A minibinder for subunit F of an archaeal ATP synthase

The target is subunit F of the A-type ATP synthase from Haloferax volcanii. Its site is a largely nonpolar surface of helices and strands, bordered by loops and charged side chains.

Target sequence: MSQEIAVIGSPDFTTGFRLAGVRKFENVPDEAKDDELDEAVTRTLEDEDVGIIVMHEDDLDHLSRNARQSVERSIEPTLVTLGGSGGASGLRDQIKRAIGIDLMDE

Starting binder, 63 residues: SPLAITKEEIEDTMRRAEEVLEENAEEMRREGKDSPESVREILDGVFLVFLLRIFMEKKRALQ

Modelled complex:
Amino acid sequence: MSQEIAVIGSPDFTTGFRLAGVRKFENVPDEAKDDELDEAVTRTLEDEDVGIIVMHEDDLDHLSRNARQSVERSIEPTLVTLGGSGGASGLRDQIKRAIGIDLMDE
Amino acid sequence: SPLAITKEEIEDTMRRAEEVLEENAEEMRREGKDSPESVREILDGVFLVFLLRIFMEKKRALQ
Repeated sequence: MSQEIAVIGSPDFTTGFRLAGVRKFENVPDEAKDDELDEAVTRTLEDEDVGIIVMHEDDLDHLSRNARQSVERSIEPTLVTLGGSGGASGLRDQIKRAIGIDLMDE
Repeated sequence: SPLAITKEEIEDTMRRAEEVLEENAEEMRREGKDSPESVREILDGVFLVFLLRIFMEKKRALQ
């Protein structure tokens, strides 16, 4: 059972996740993303302990086409992106899109 | 639905996330991350992680 959350991004992106106790990081500074982000994503996709990958939405633009398709299509681990649409209920919508759960009490 | 996150869980999770920020306020200040914008971003990140952990735990309990 994959139980870890992994965060991929720049050190500035990762602070809140570190404070929340996330243990798996791929820290890729902005200037290295075109060169290193593909491998960081690939290593994380292959990590059997990882069930969820968190990335900034803008970082997907630094991935090769193949790497981007792989992470977007992965069921386990599942990609959750932040920094996207700022509309109403943005966080709730991001979670619903990424993992398909209803955050409302039924 | 056994996977639904209840209103009580959401409210508890926000309180927990706010406590994390309070506990780490000095560290955030030292790193220059104490502006209102940074605080909101950090809070959102902590909240998201805690919600995702609740979801993962509920999913595991169904197996």

The binder's second helix lies across target residues that include Phe17, Ala20, Ile52 and Ile95, while its first helix passes the target's Arg18 and Leu19. All structures here are computed, and the effect of each mutation is inferred from those predictions rather than measured. Mutations are always in the binder, and each mutant is compared with the parent sequence, the best design up to that point.

Phenylalanine in place of Glu27 is predicted to be highly favorable for binding. The glutamate, on the first helix, forms a salt bridge with target Arg18, whereas the ring rests on target Thr15 and Leu19. Binder Glu31 also loses its bridge to Arg18, so covering nonpolar surface seems worth more here than these ion pairs. This mutant becomes the parent sequence.

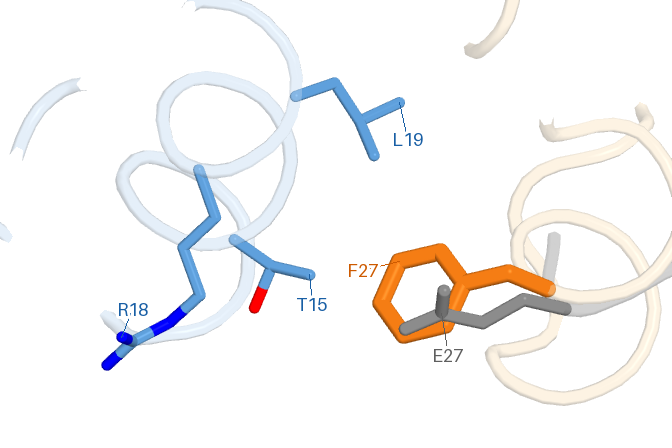
Phenylalanine (orange) in place of Glu27 (gray), with target Thr15, Arg18 and Leu19 (blue). These views use one predicted model apiece and draw its polar contacts as dashes; the description keeps to bonds found in a majority of the models.

According to the structural model, arginine in place of Lys7 leaves binding essentially unaffected. This first-helix position exchanges a hydrogen bond and packing at target Glu106 for similar contacts at Met104, apparently an even trade along the target's tail. Lys7 stays.

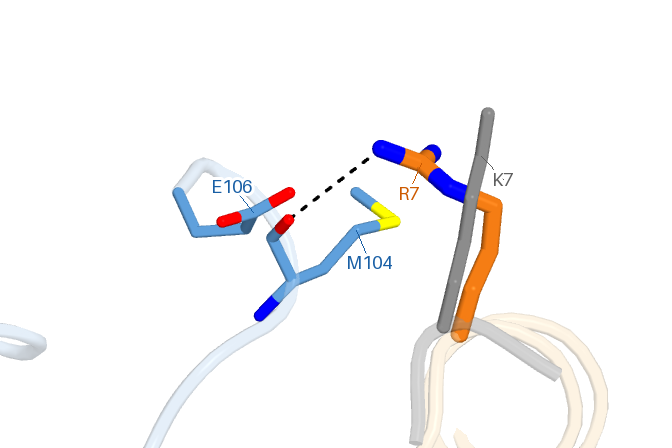
Arginine in place of Lys7, with target Met104 and Glu106.

Against the parent sequence, asparagine in place of Ile42 is predicted to make a much poorer binder. The isoleucine, on the second helix, covers target Gly16, which asparagine only grazes. Glycine leaves a hollow in a helix surface, and a short polar amide is probably a poor filler for it. The contact of binder Phe27 with target Leu19 also disappears, and Ile42 is retained.

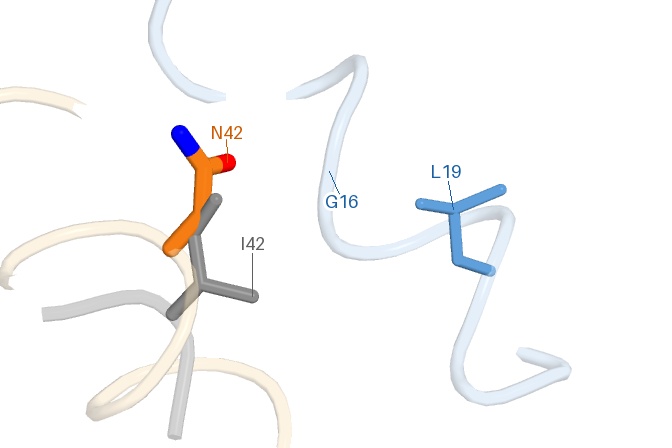
Asparagine in place of Ile42, with target Gly16 and Leu19.

Tyrosine in place of Phe50 is computed to be unfavorable. Either ring reaches from the second helix to target Ala20, although in the mutant binder Leu48 parts from target Leu82. The added hydroxyl may be awkward to accommodate, but the local contacts show no clear cause. Phe50 remains.

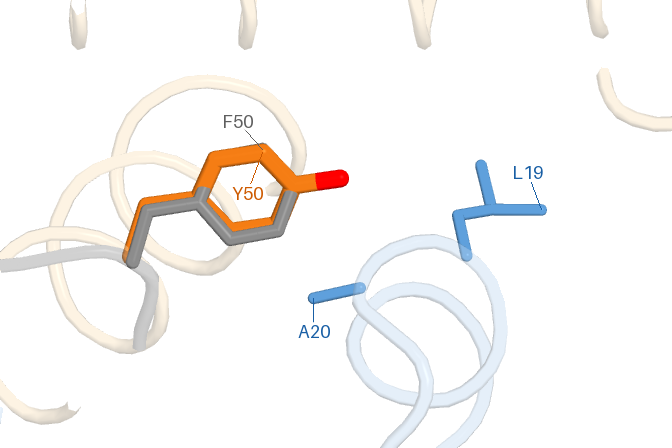
Tyrosine in place of Phe50, with target Leu19 and Ala20.

In the structural model, methionine in place of Asn24, together with valine in place of both Arg53 and Phe55, greatly decreases binding. The binder docks differently: position 24 moves from target Leu19 to Phe13, position 53 gives up hydrogen bonds to the backbone of target Ala20 and Gly21 to touch target Ile5, and position 55 leaves target Ile99 and Ile101 for Leu103. No single mutation can be blamed, and none is kept.

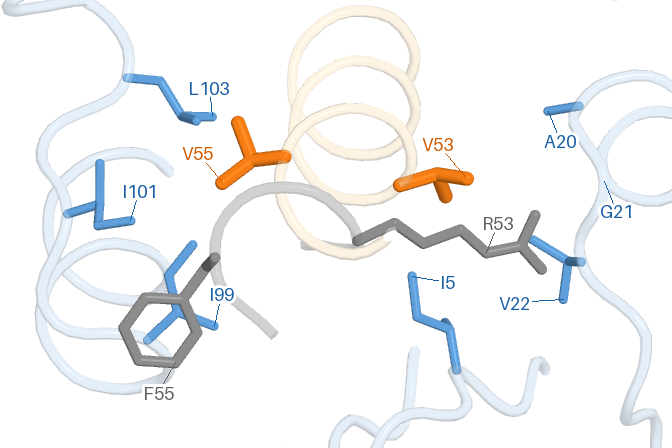
Valine in place of Arg53 and Phe55, with target residues including Ile5, Ala20, Gly21, Ile99, Ile101 and Leu103.

Relative to the parent sequence, methionine in place of Leu51 is expected to give a poorer binder. Both side chains meet target Ile95 from the second helix, but binder Leu48 loses target Leu82, and binder Arg53 loses its hydrogen bond to target Ala20. The branched leucine may seat the helix better than flexible methionine does, and it stays.

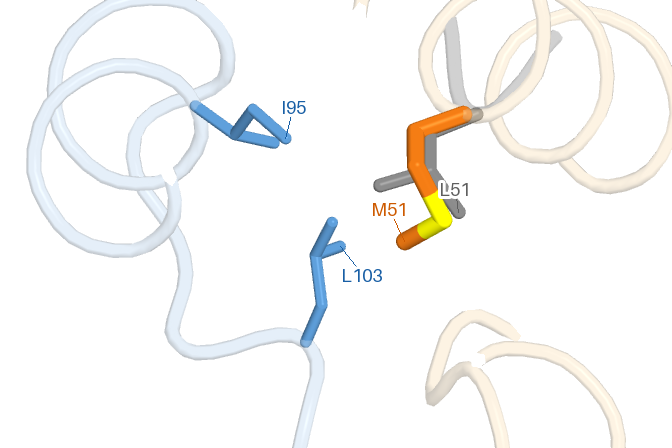
Methionine in place of Leu51, with target Ile95 and Leu103.

Lysine in place of Met14, methionine in place of Arg53 and arginine in place of Phe55 are together predicted to be highly unfavorable. Position 14, previously without a lasting contact, bonds to the backbone of target Glu106 but brings a positive charge near target Arg92. Met53 lacks the arginine's hydrogen bonds and only brushes the target, while Arg55 keeps target Ile99, bonding to its backbone, and loses Ile101. Charge repulsion is a plausible contributor, though it is not isolated. The parent sequence stands.

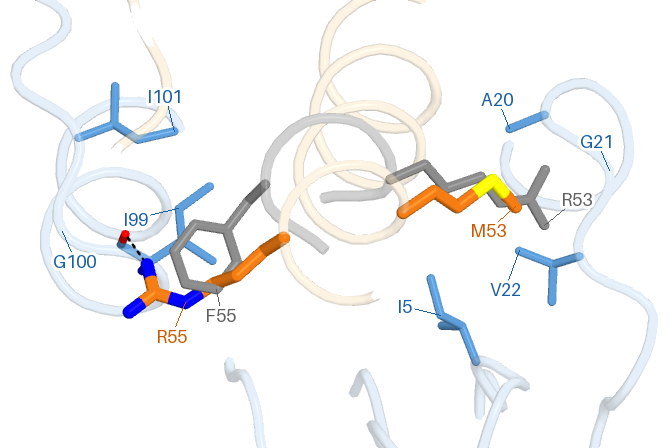
Methionine in place of Arg53 and arginine in place of Phe55, with target residues including Ala20, Gly21, Ile99 and Ile101.

According to the model, arginine in place of Phe55 on its own leaves binding about the same. The ring's packing against target Ile99 and Ile101 gives way to packing against Ile101 and hydrogen bonds to the backbone of Ile99 and Gly100, which may compensate. This mutation alone therefore does not account for the preceding loss. It is not adopted.

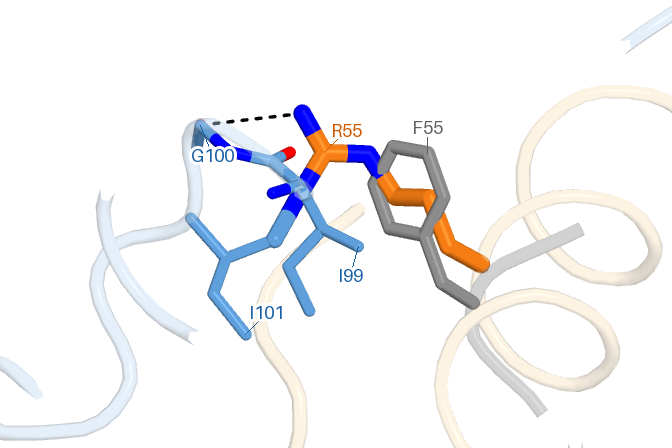
Arginine in place of Phe55, with target Ile99, Gly100 and Ile101.

Compared with the parent sequence, methionine in place of Phe50 is predicted to yield a weaker binder. The ring lies against target Ala20, whereas methionine finds no persistent partner. Since tyrosine also falls short, the position seems to prefer a wholly nonpolar ring, and Phe50 is kept.

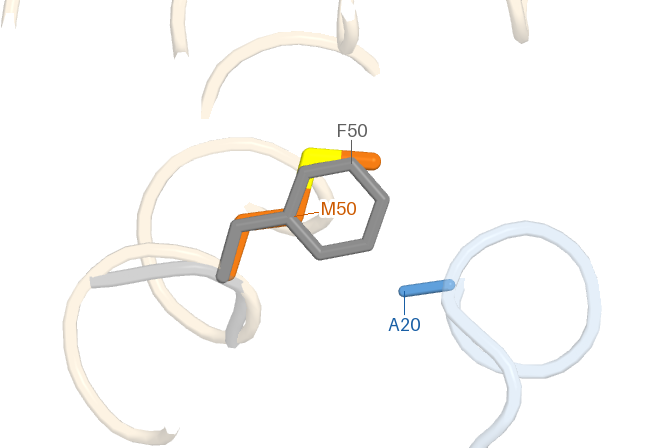
Methionine in place of Phe50, with target Ala20.

Serine in place of Thr13, alanine in place of Val49 and tyrosine in place of Phe55 are jointly computed to be favorable. Position 13 has no stable contact before or after, and Tyr55 preserves the packing against target Ile99 and Ile101. Val49 presses on target Phe17, Ala20 and Val22, which alanine touches only lightly. Meanwhile binder Ile42 gains target Thr15 and binder Val46 gains target Gly16, although Phe27 loses that threonine. A smaller residue may let the second helix settle closer, but this mutant cannot apportion the credit. All three mutations enter the parent sequence.

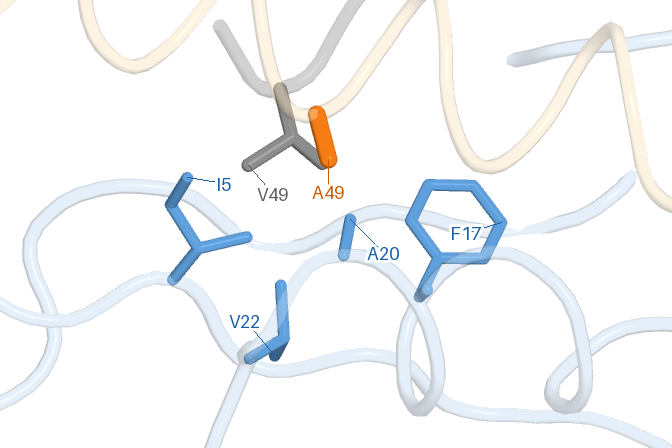
Alanine in place of Val49, with target Ile5, Phe17, Ala20 and Val22.

As modelled, tyrosine in place of Val46 sharply decreases binding. Valine fits against target Gly16 and Ala20, where closely apposed helices probably leave no room for a rigid ring. The mutant cannot be placed reliably on the target, so its contacts are unknown and crowding remains a conjecture. Val46 stays.

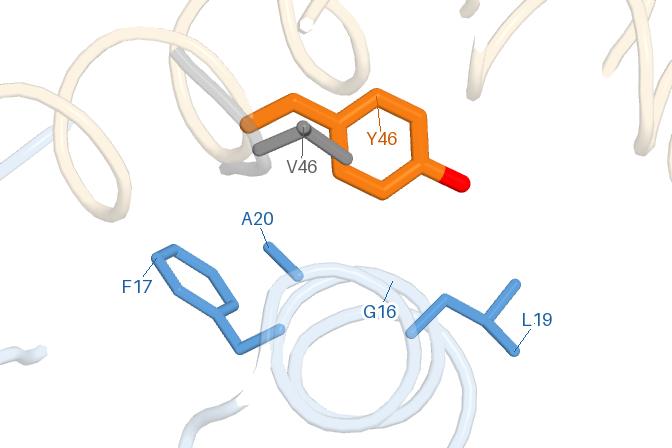
Tyrosine in place of Val46, with target Gly16, Phe17, Leu19 and Ala20.

Against the parent sequence, glutamine in place of Thr6 is predicted to leave binding practically unchanged. Neither residue, in the loop before the first helix, makes steady contact with the target, and the shifts in packing elsewhere appear to cancel. Thr6 is retained.

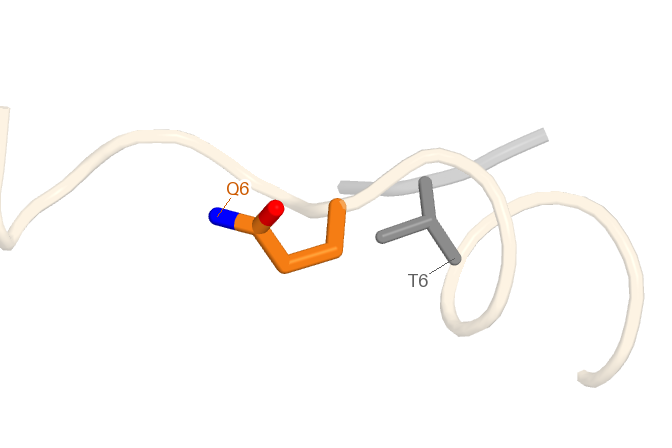
Glutamine in place of Thr6, with no target residue near enough to be drawn.

Serine in place of Lys33 is predicted to be unfavorable. From the loop between the binder's helices, lysine forms a salt bridge with target Asp12 and both leans on and hydrogen-bonds to target Thr15. Serine offers only a hydrogen bond to Asp12, suggesting that reach, charge or both matter at this rim. Lys33 remains.

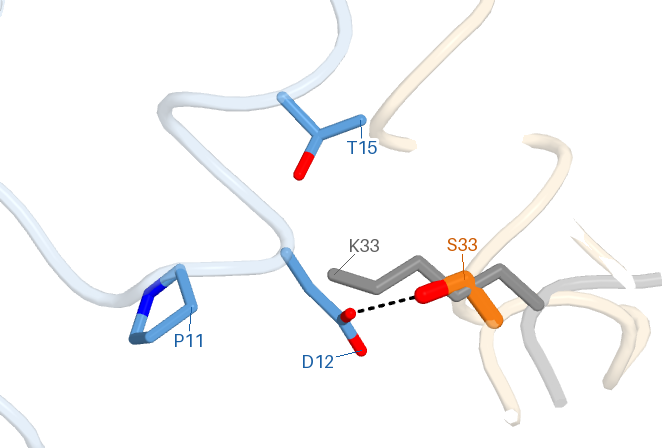
Serine in place of Lys33, with target Pro11, Asp12 and Thr15.

According to the structural model, methionine in place of Arg53 slightly increases binding. A hydrogen bond to the backbone of target Gly21 is replaced by packing against Gly21 and Val22, and binder Ala49 now rests on target Phe17. Methionine may cover this patch without the cost of stripping water from a charge. The same mutation appeared in a much poorer triple mutant, but with other companions and another parent. This time it is carried forward.

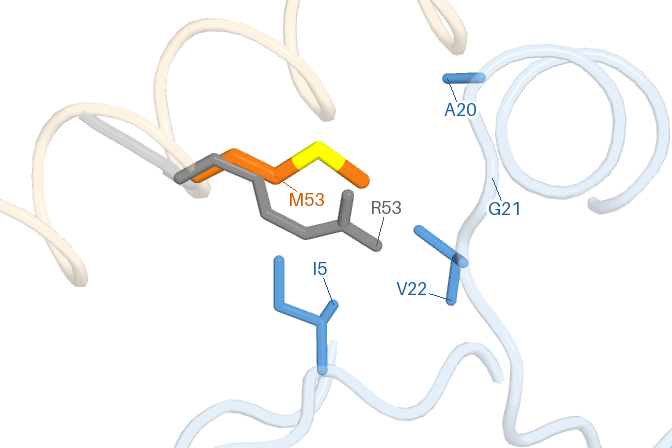
Methionine in place of Arg53, with target Ile5, Ala20, Gly21 and Val22.

Set against the parent sequence, methionine in place of Glu41 is expected to give an equivalent binder. The glutamate, on the second helix, skims target Asp12 and Phe13, and methionine makes fuller contact with Phe13. Losses elsewhere, such as that between binder Ile10 and target Leu103, may offset the gain. Glu41 stays.

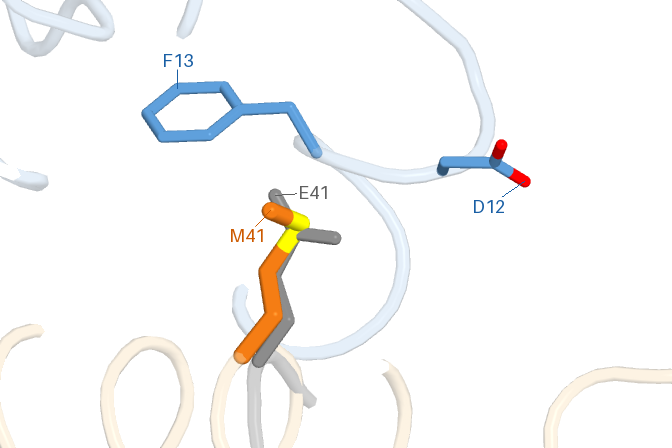
Methionine in place of Glu41, with target Asp12 and Phe13.

Glutamine in place of Val46 has no appreciable predicted effect. Like valine, it lies against target Gly16 and Ala20. Its flexible chain can presumably turn the amide aside, which suggests that tyrosine's difficulty here is bulk more than polarity. The parent sequence keeps Val46.

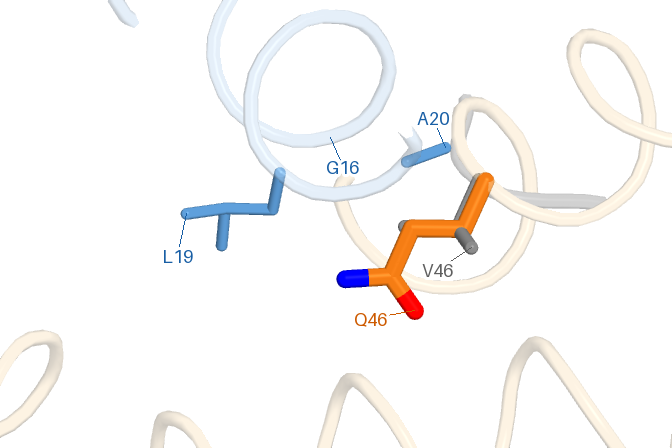
Glutamine in place of Val46, with target Gly16, Leu19 and Ala20.

In the model, valine in place of Ala49 greatly decreases binding. Alanine contacts target Phe17, and the restored valine adds Ala20 and Val22, yet binder Lys33 and Ile42 both lose their packing against target Thr15. The larger side chain may act as a wedge between the helices. This reversal isolates position 49 and supports a role for alanine in the earlier joint gain, although Met53 is now its neighbor. Ala49 is retained.

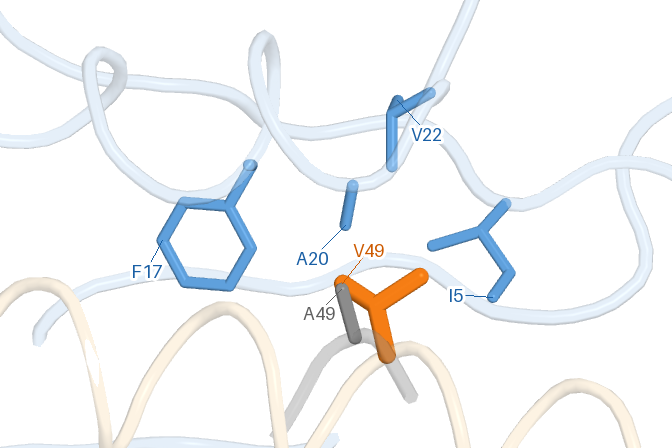
Valine in place of Ala49, with target Ile5, Phe17, Ala20 and Val22.

The best design overall thus carries Ser13, Phe27, Ala49, Met53 and Tyr55. It is predicted to bind far better than the starting binder, and its interface is modelled with confidence.

Final sequence: SPLAITKEEIEDSMRRAEEVLEENAEFMRREGKDSPESVREILDGVFLAFLLMIYMEKKRALQ

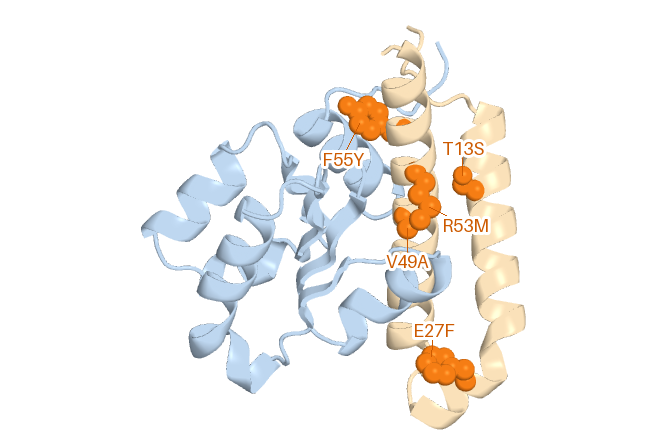
The whole final complex, with the target pale blue, the binder pale orange and the side chains that differ from the start as orange spheres.

For this target, the predictions favor a closely seated, mostly nonpolar helix. Binder Phe47, Leu48, Leu52 and Met56 cover the surface around target Phe17, Ile52, Leu91 and Ile95, although their own preferences are untested. Along target Gly16 to Ala20, the favored binder residues are a hydrophobic isoleucine at 42, a compact or flexible side chain at 46, a small alanine at 49 and phenylalanine at 50. Leucine is preferred to methionine at 51, and methionine has a slight edge at 53, while position 55 accepts an aromatic ring or arginine. At the rim, the predictions favor phenylalanine at 27, over target Leu19, and lysine at 33, beside target Asp12 and Thr15.

They disfavor short polar residues at binder positions 33 and 42, tyrosine or methionine at 50, and possibly a positive charge near target Arg92. They weigh heavily against a ring at 46 or valine at 49, where extra bulk appears to compromise the fit of the helix as a whole.